Side-chain changes in an antibody against a RelE/ParE family toxin

The starting design is an antibody Fv modelled against a type II toxin-antitoxin system RelE/ParE family toxin from Flavobacterium sp. Its heavy chain lies mainly along the target's strands, and its light chain against the neighbouring helices. All structures here are computed, and each change's effect is inferred from prediction rather than measured.

Target: MKYKIILLPKAYEDIKEINAFYKKINIELAKRFNTNFKIEIKKIANNPLLFQVRYDLTFRVVKINDFPYLIHFELLENHIIINAIYHSSRNSKLNEF

Starting design: VH: EVHLQQSGPELVKPGASVKMSCKTSGYTFTLYLMHWMKQSHGKSLEWIGGIFASDGKTTYNQKFKVRATLTVGRSSSTAYMDLRSLTSEDSAVYYCVRDERSIEDDTFVWGAGTTVTVSS VL: DIVLTQSPGSLTVSLGQRATISCRASESIKDFLSNLLHWYQQKPGQSPKLLIYRASNRAFGIPARFNGSGSGTDFALTINPVEADDVATYFCQQTYSKSQTFGGGTKLEIK

Co-folded model of the target and the binder:
Amino acid sequence: MKYKIILLPKAYEDIKEINAFYKKINIELAKRFNTNFKIEIKKIANNPLLFQVRYDLTFRVVKINDFPYLIHFELLENHIIINAIYHSSRNSKLNEF
Amino acid sequence: EVHLQQSGPELVKPGASVKMSCKTSGYTFTLYLMHWMKQSHGKSLEWIGGIFASDGKTTYNQKFKVRATLTVGRSSSTAYMDLRSLTSEDSAVYYCVRDERSIEDDTFVWGAGTTVTVSS
Amino acid sequence: DIVLTQSPGSLTVSLGQRATISCRASESIKDFLSNLLHWYQQKPGQSPKLLIYRASNRAFGIPARFNGSGSGTDFALTINPVEADDVATYFCQQTYSKSQTFGGGTKLEIK
């Protein structure tokens, strides 16, 4: 099945903020984050069903390798919808219930 | 396959309001941003604002924020723009534009435009 | 707002020659996706037609004679060779900020 990968406005802004944070530390970190983000997107696109639904009956989560950030996404028809990129230490207790 | 059908031309007097529509088909309406653009005759384009069809959240160009209101009808897959207190400077073609931002590309689908003429 | 300054405002070239249109942004419009600068062609009575997205990528169906280049703040659209059908006005657009903006336009004429 061919999936179209849509980046919602929230997710786009999250990635911009993460890039700004890493650029202040070291521009090479921002570049590596972007590379690893794209690698995880390819993994999701290849087999999104390998990532179990975690909350709200629809949202799935995958960690970006080597970085403390989680990609939150869902499947709707032939679309993979990237909703948000959150820091893994962010307390999402409401989402876990 | 993706179509943005805009409402017909409007001829109105100064001080009036217009509400124009952009009926969509061929895609999942709630997944995308819809933008509205203004083009006065012989001029460049101005961005009026955008609306996310899923939750109705809007962002406006400050220039238009007081007089423009963007809304959506989800069941009809239609975007609307209400423009109030019209003057001759509002005479223009108004476009709806679907913004598709994916990892690999940007795709913008433009409506054919709605011509608004404000005459005394 | 991010100001896009196009130059020249109008350009006259002979058929078969190169036309180059410049767009300068008041600040960098490059992000993690790419340079968020797009080029459009508009003929009278028509809606704008996307030519180039993200500075250098041709939109579907756009001939190879249209090329985009540049990064950060300085961008160019090159048409080579210019054909009669290229008579139009050309605009750059940035979508880097939430408040999108367009360049002032460049009219291309032949002869």

Numbering is sequential along each chain. Heavy-chain Leu31 and Tyr32 cover target Ile6, His79 and Ile81. In CDR-H3, Glu100 forms a salt bridge with target Lys4, Arg101 hydrogen-bonds backbone to backbone with target Leu7, and Ile103 sits in a hydrophobic patch. Light-chain Asp31, Phe32 and Leu33 gather around target Tyr12. Each design is compared with the reference, the best design so far.

Q: Imagine the starting design with heavy-chain L31V/Y32N. How would its affinity compare?

A: Predicted affinity is lower. These CDR-H1 residues covered the target's strands, with Tyr32 hydrogen-bonding to target His79. Shrinking both may remove needed support, but the variant cannot be placed reliably, so its contacts are unknown.

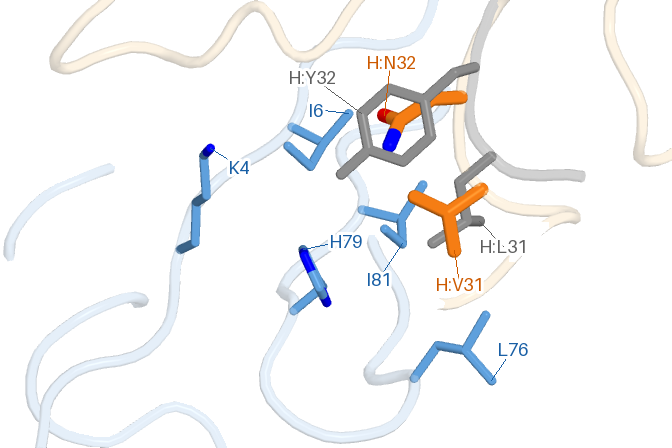
Heavy-chain L31V/Y32N near target Ile6, His79 and Ile81, with old side chains gray, new ones orange and target residues blue. Dashes in these pictures mark polar contacts in a single prediction; the description keeps to bonds found in a majority of the models.

Q: Is heavy-chain I103F a good or bad idea for binding?

A: A good idea, as predicted affinity rises. Ile103 lay against target Ile5, Leu7, Phe37 and Ile41. Phe103 keeps Ile5 and Ile41, reaches Lys38 and adds a backbone hydrogen bond with Ile5, which may anchor the loop better. This becomes the reference.

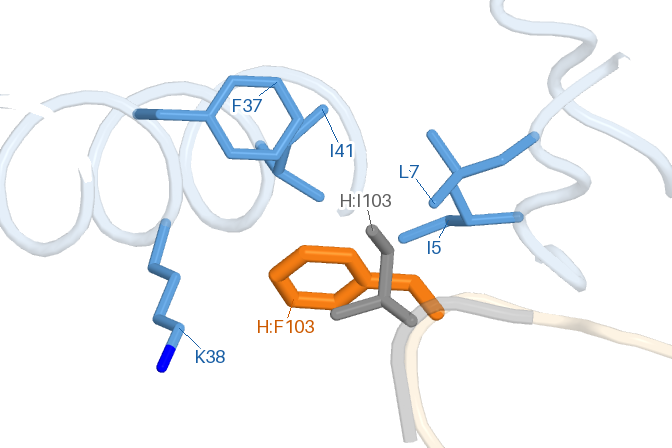
Heavy-chain I103F among target Ile5, Leu7, Phe37, Lys38 and Ile41.

Q: Is the heavy-chain L31V variant a poorer binder than the reference?

A: Yes, it is predicted to be poorer. Val31 adds target Leu76 and His79 to the existing Ile81 contact, but heavy-chain Phe52 leaves target Pro9 and Glu100 loses its salt bridge. Local gains may be offset by shifts elsewhere.

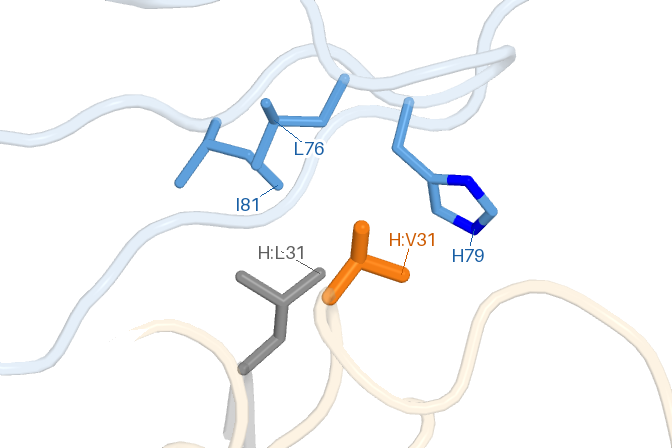
Heavy-chain L31V beside target Leu76, His79 and Ile81.

Q: Is it true that heavy-chain S102G with light-chain R58L would leave binding unaffected?

A: No, predicted binding drops sharply. Ser102 rested against target Lys4, whereas Gly102 only grazes Ile5 and Ile6. Light-chain position 58, in CDR-L2, makes no lasting contact either way. Contacts with target Pro9 and Leu7 slip elsewhere, but neither substitution can be singled out.

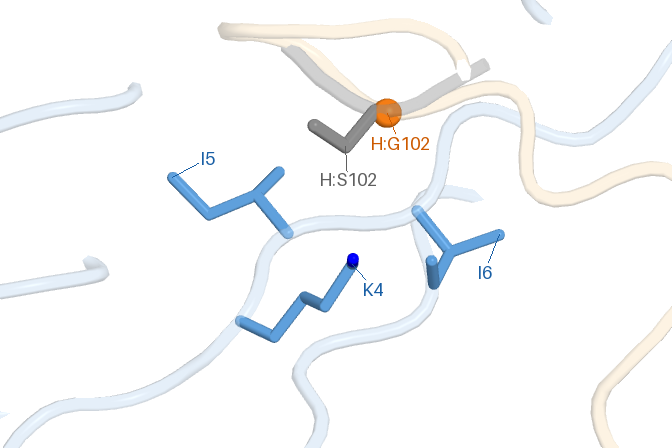
Heavy-chain S102G near target Lys4, Ile5 and Ile6.

Q: Could you tell me whether light-chain L36Q improves affinity?

A: No, predicted affinity is steady. Leucine and glutamine both just brush target Tyr12, so this edge of CDR-L1 seems to tolerate a polar side chain. The reference stays.

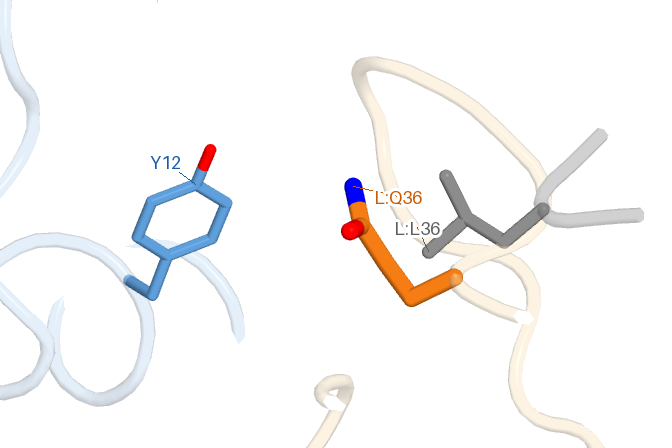
Light-chain L36Q beside target Tyr12.

Q: What's the verdict on heavy-chain Y32V/S102L?

A: Unfavourable, with much weaker predicted binding and no dependable placement. Tyr32 had covered target Ile6, and Ser102 had met Lys4. Losing the ring or crowding CDR-H3 with leucine could each be responsible.

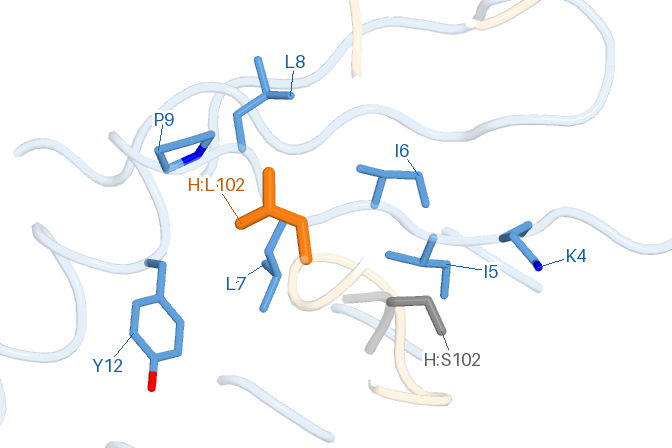
Heavy-chain S102L, laid onto the earlier design's pose, near target Lys4, Ile5, Ile6 and Leu7.

Q: Imagine the reference with heavy-chain F29L/E100I. How would its affinity compare?

A: Predicted affinity is higher. Ile100 trades the salt bridge with target Lys4 for hydrophobic contact with Ile6. Leu29 skims target Glu77 and His79, where Phe29 had no stable contact. Covering the nonpolar strand may be worth more than the charge pair, though the substitutions share the credit. Both are carried forward.

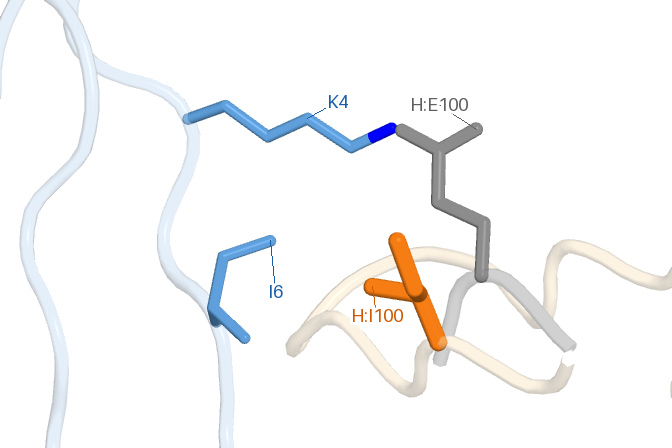
Heavy-chain E100I beside target Lys4 and Ile6.

Q: Is heavy-chain S102G with light-chain L36Q a good or bad idea?

A: A good idea, since predicted binding strengthens, and both are kept. Gly102 leaves target Lys4 and lies lightly along Ile5, Ile6 and Leu7, while Gln36 loosens the contact with Tyr12. Glycine may let the loop settle along the strand. The earlier drop with S102G may therefore reflect light-chain R58L or the different reference.

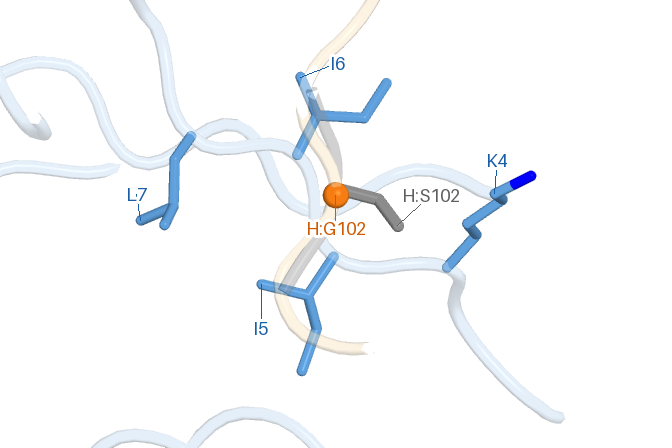
Heavy-chain S102G along target Lys4, Ile5, Ile6 and Leu7.

Q: Does heavy-chain D105E with light-chain D31N make a poorer binder?

A: Yes, far poorer in the prediction. The longer Glu105 loses the salt bridge that Asp105 made with target Lys4. Asn31 still hydrogen-bonds to target Tyr12 but no longer nestles against it. Other light-chain contacts with target Leu7, Lys16 and Asn34 also go, so even these conservative changes appear to unsettle the fit.

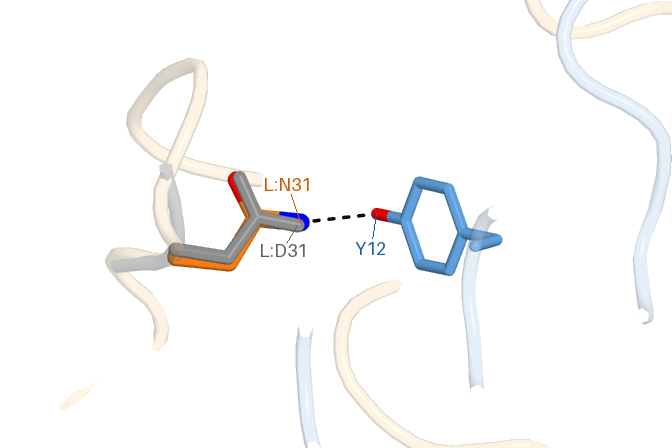
Light-chain D31N beside target Tyr12.

Q: Would heavy-chain L31V/D99F with light-chain K30S leave binding unaffected?

A: No, predicted binding rises, and all three are carried forward. Val31 keeps target Leu8 and Ile81 and adds Ile6, while heavy-chain Leu29 settles against His79. The other two positions have no lasting target contact before or after, so any effect is probably indirect. L31V alone was unfavourable earlier, so its partners or new surroundings likely matter.

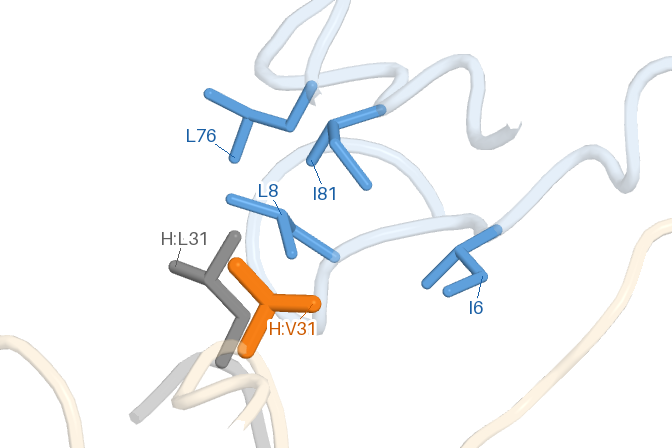
Heavy-chain L31V among target Ile6, Leu8, Leu76 and Ile81.

Q: Does heavy-chain Y27E/R101G improve affinity?

A: No, predicted affinity drops. Gly101 keeps the backbone bond to target Leu7 but has no side chain to lay against Tyr12. Glu27 loses the tyrosine's faint contact with target Glu77 and His79, and might be repelled by Glu77. Either change could contribute.

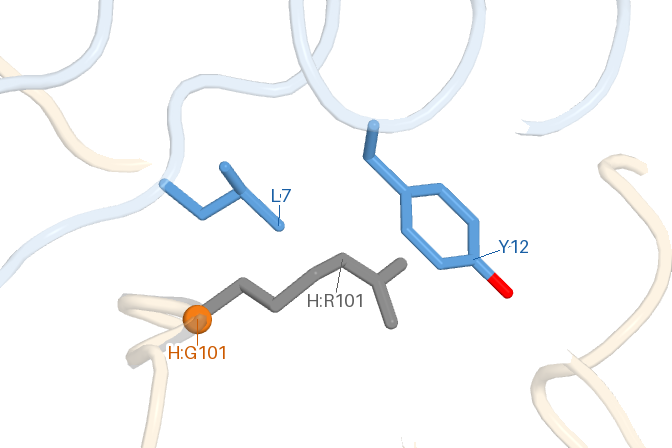
Heavy-chain R101G near target Leu7 and Tyr12.

Q: What's the verdict on heavy-chain I100A with light-chain L33Y?

A: Unfavourable, with weaker predicted binding. Ala100 no longer reaches target Ile6, and heavy-chain Val31 loses it too. Light-chain Tyr33 keeps target Leu7 but exchanges Tyr12 for Lys38. Reduced cover on Ile6 and Tyr12 plausibly explains the decline.

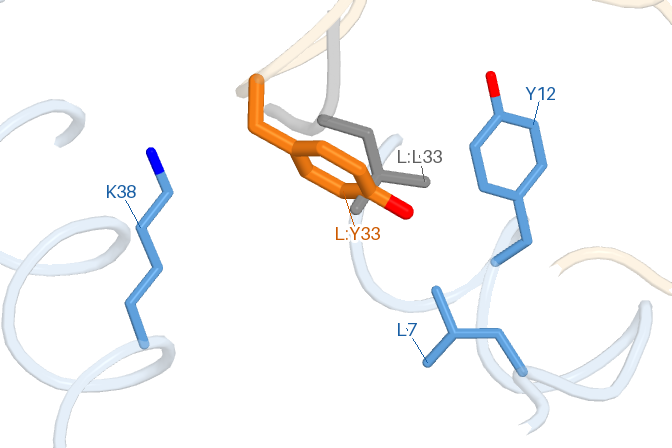
Light-chain L33Y among target Leu7, Tyr12 and Lys38.

Q: Imagine heavy-chain Y27M with light-chain Y96N. How would affinity compare?

A: Predicted affinity is comparable, and the reference stands. Met27 gives up only marginal contacts. In CDR-L3, Asn96 stops leaning on target Lys16 but keeps the backbone hydrogen bond to it and adds another to Tyr12, perhaps an even trade.

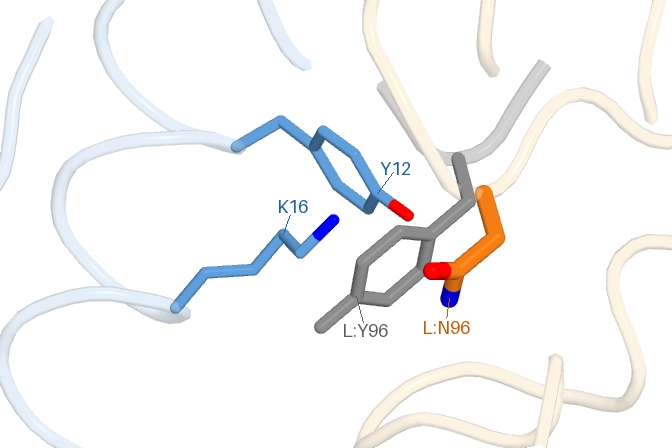
Light-chain Y96N beside target Tyr12 and Lys16.

Q: Is heavy-chain L33K/F52S/D105E a good or bad idea?

A: Neither, as predicted binding holds steady, and none is kept. Lys33 only grazes target Pro9, and Ser52 loses the phenylalanine's contact with Leu8 and Pro9, suggesting this patch is secondary. Asp105 has no stable target contact in this reference, which may be why glutamate is now tolerated.

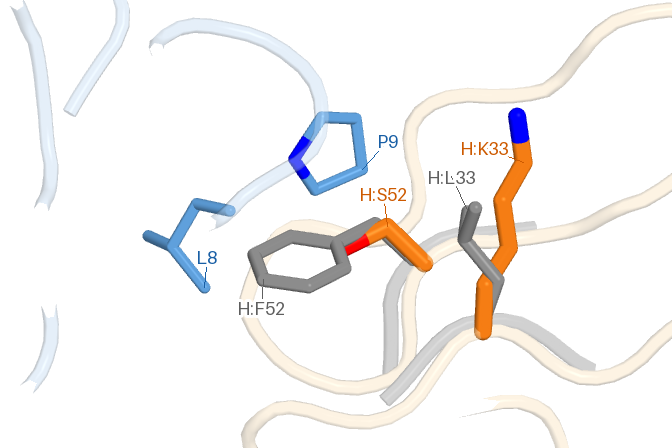
Heavy-chain L33K/F52S near target Leu8 and Pro9.

Q: Is the heavy-chain V31G variant a poorer binder?

A: No, it is predicted to be equivalent, and Val31 stays. Glycine loses target Ile81 and keeps only a light touch on Ile6 and Leu8. Valine's contacts evidently add little here.

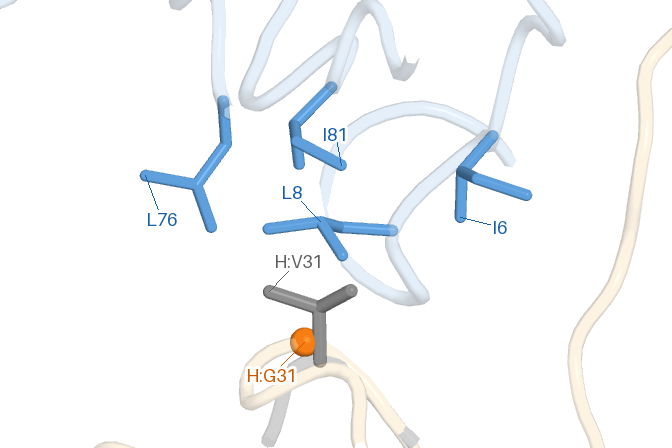
Heavy-chain V31G near target Ile6, Leu8, Leu76 and Ile81.

Q: Is it true that heavy-chain K57N with light-chain Y96F would leave binding unaffected?

A: Yes, predicted binding is essentially unaffected, and neither is adopted. Position 57, in CDR-H2, makes no lasting contact. Phe96 preserves both the packing and the backbone bond with target Lys16, so the tyrosine hydroxyl seems dispensable.

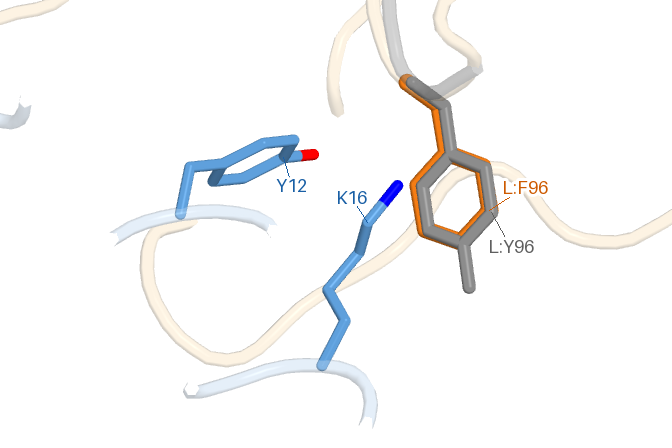
Light-chain Y96F beside target Tyr12 and Lys16.

Q: Could you tell me whether heavy-chain F103I improves affinity?

A: No, predicted affinity is steady, so Phe103 remains. Isoleucine contacts target Phe37 instead of Lys38, keeps Ile5 and Ile41, and now retains the backbone bond to Ile5 that it lacked at the start. That bond may matter more than the ring.

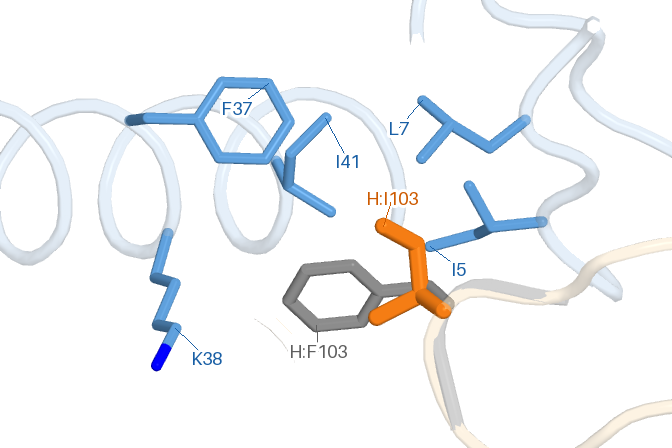
Heavy-chain F103I among target Ile5, Leu7, Phe37, Lys38 and Ile41.

The best design overall carries heavy-chain F29L/L31V/D99F/E100I/S102G/I103F and light-chain K30S/L36Q. It is predicted to bind far better than the start, with a confidently modelled interface.

Final design: VH: EVHLQQSGPELVKPGASVKMSCKTSGYTLTVYLMHWMKQSHGKSLEWIGGIFASDGKTTYNQKFKVRATLTVGRSSSTAYMDLRSLTSEDSAVYYCVRFIRGFEDDTFVWGAGTTVTVSS VL: DIVLTQSPGSLTVSLGQRATISCRASESISDFLSNQLHWYQQKPGQSPKLLIYRASNRAFGIPARFNGSGSGTDFALTINPVEADDVATYFCQQTYSKSQTFGGGTKLEIK

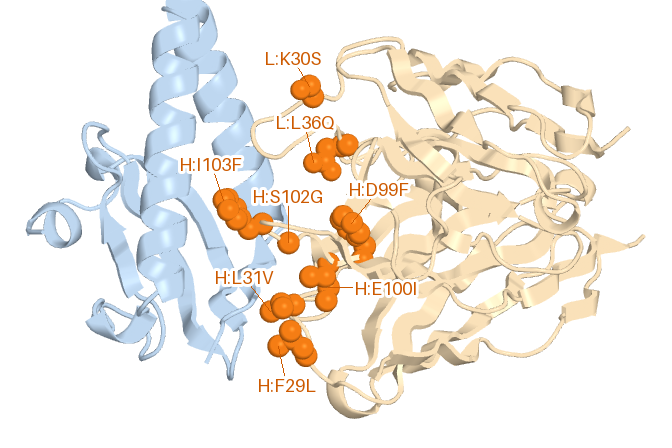
The final complex, with the target pale blue, the binder pale orange and side chains that differ from the start as orange spheres.

The predictions favour a CDR-H3 that bonds to the backbone of target Ile5 and Leu7. They prefer a sizeable hydrophobic side chain at heavy-chain 100 for target Ile6, and phenylalanine or isoleucine at 103 for Ile5 and Ile41. Glycine can suit position 102, depending on context. Target Tyr12 is best kept surrounded by heavy-chain Arg101 and light-chain Asp31, Phe32 and Leu33.

In the later designs, heavy-chain 31, 33 and 52 and light-chain 96 look tolerant. The predictions argue against replacing heavy-chain Tyr32, putting leucine at 102, trimming 100 or 101, or loosening the hold on target Tyr12, although each of these warnings comes from combined substitutions.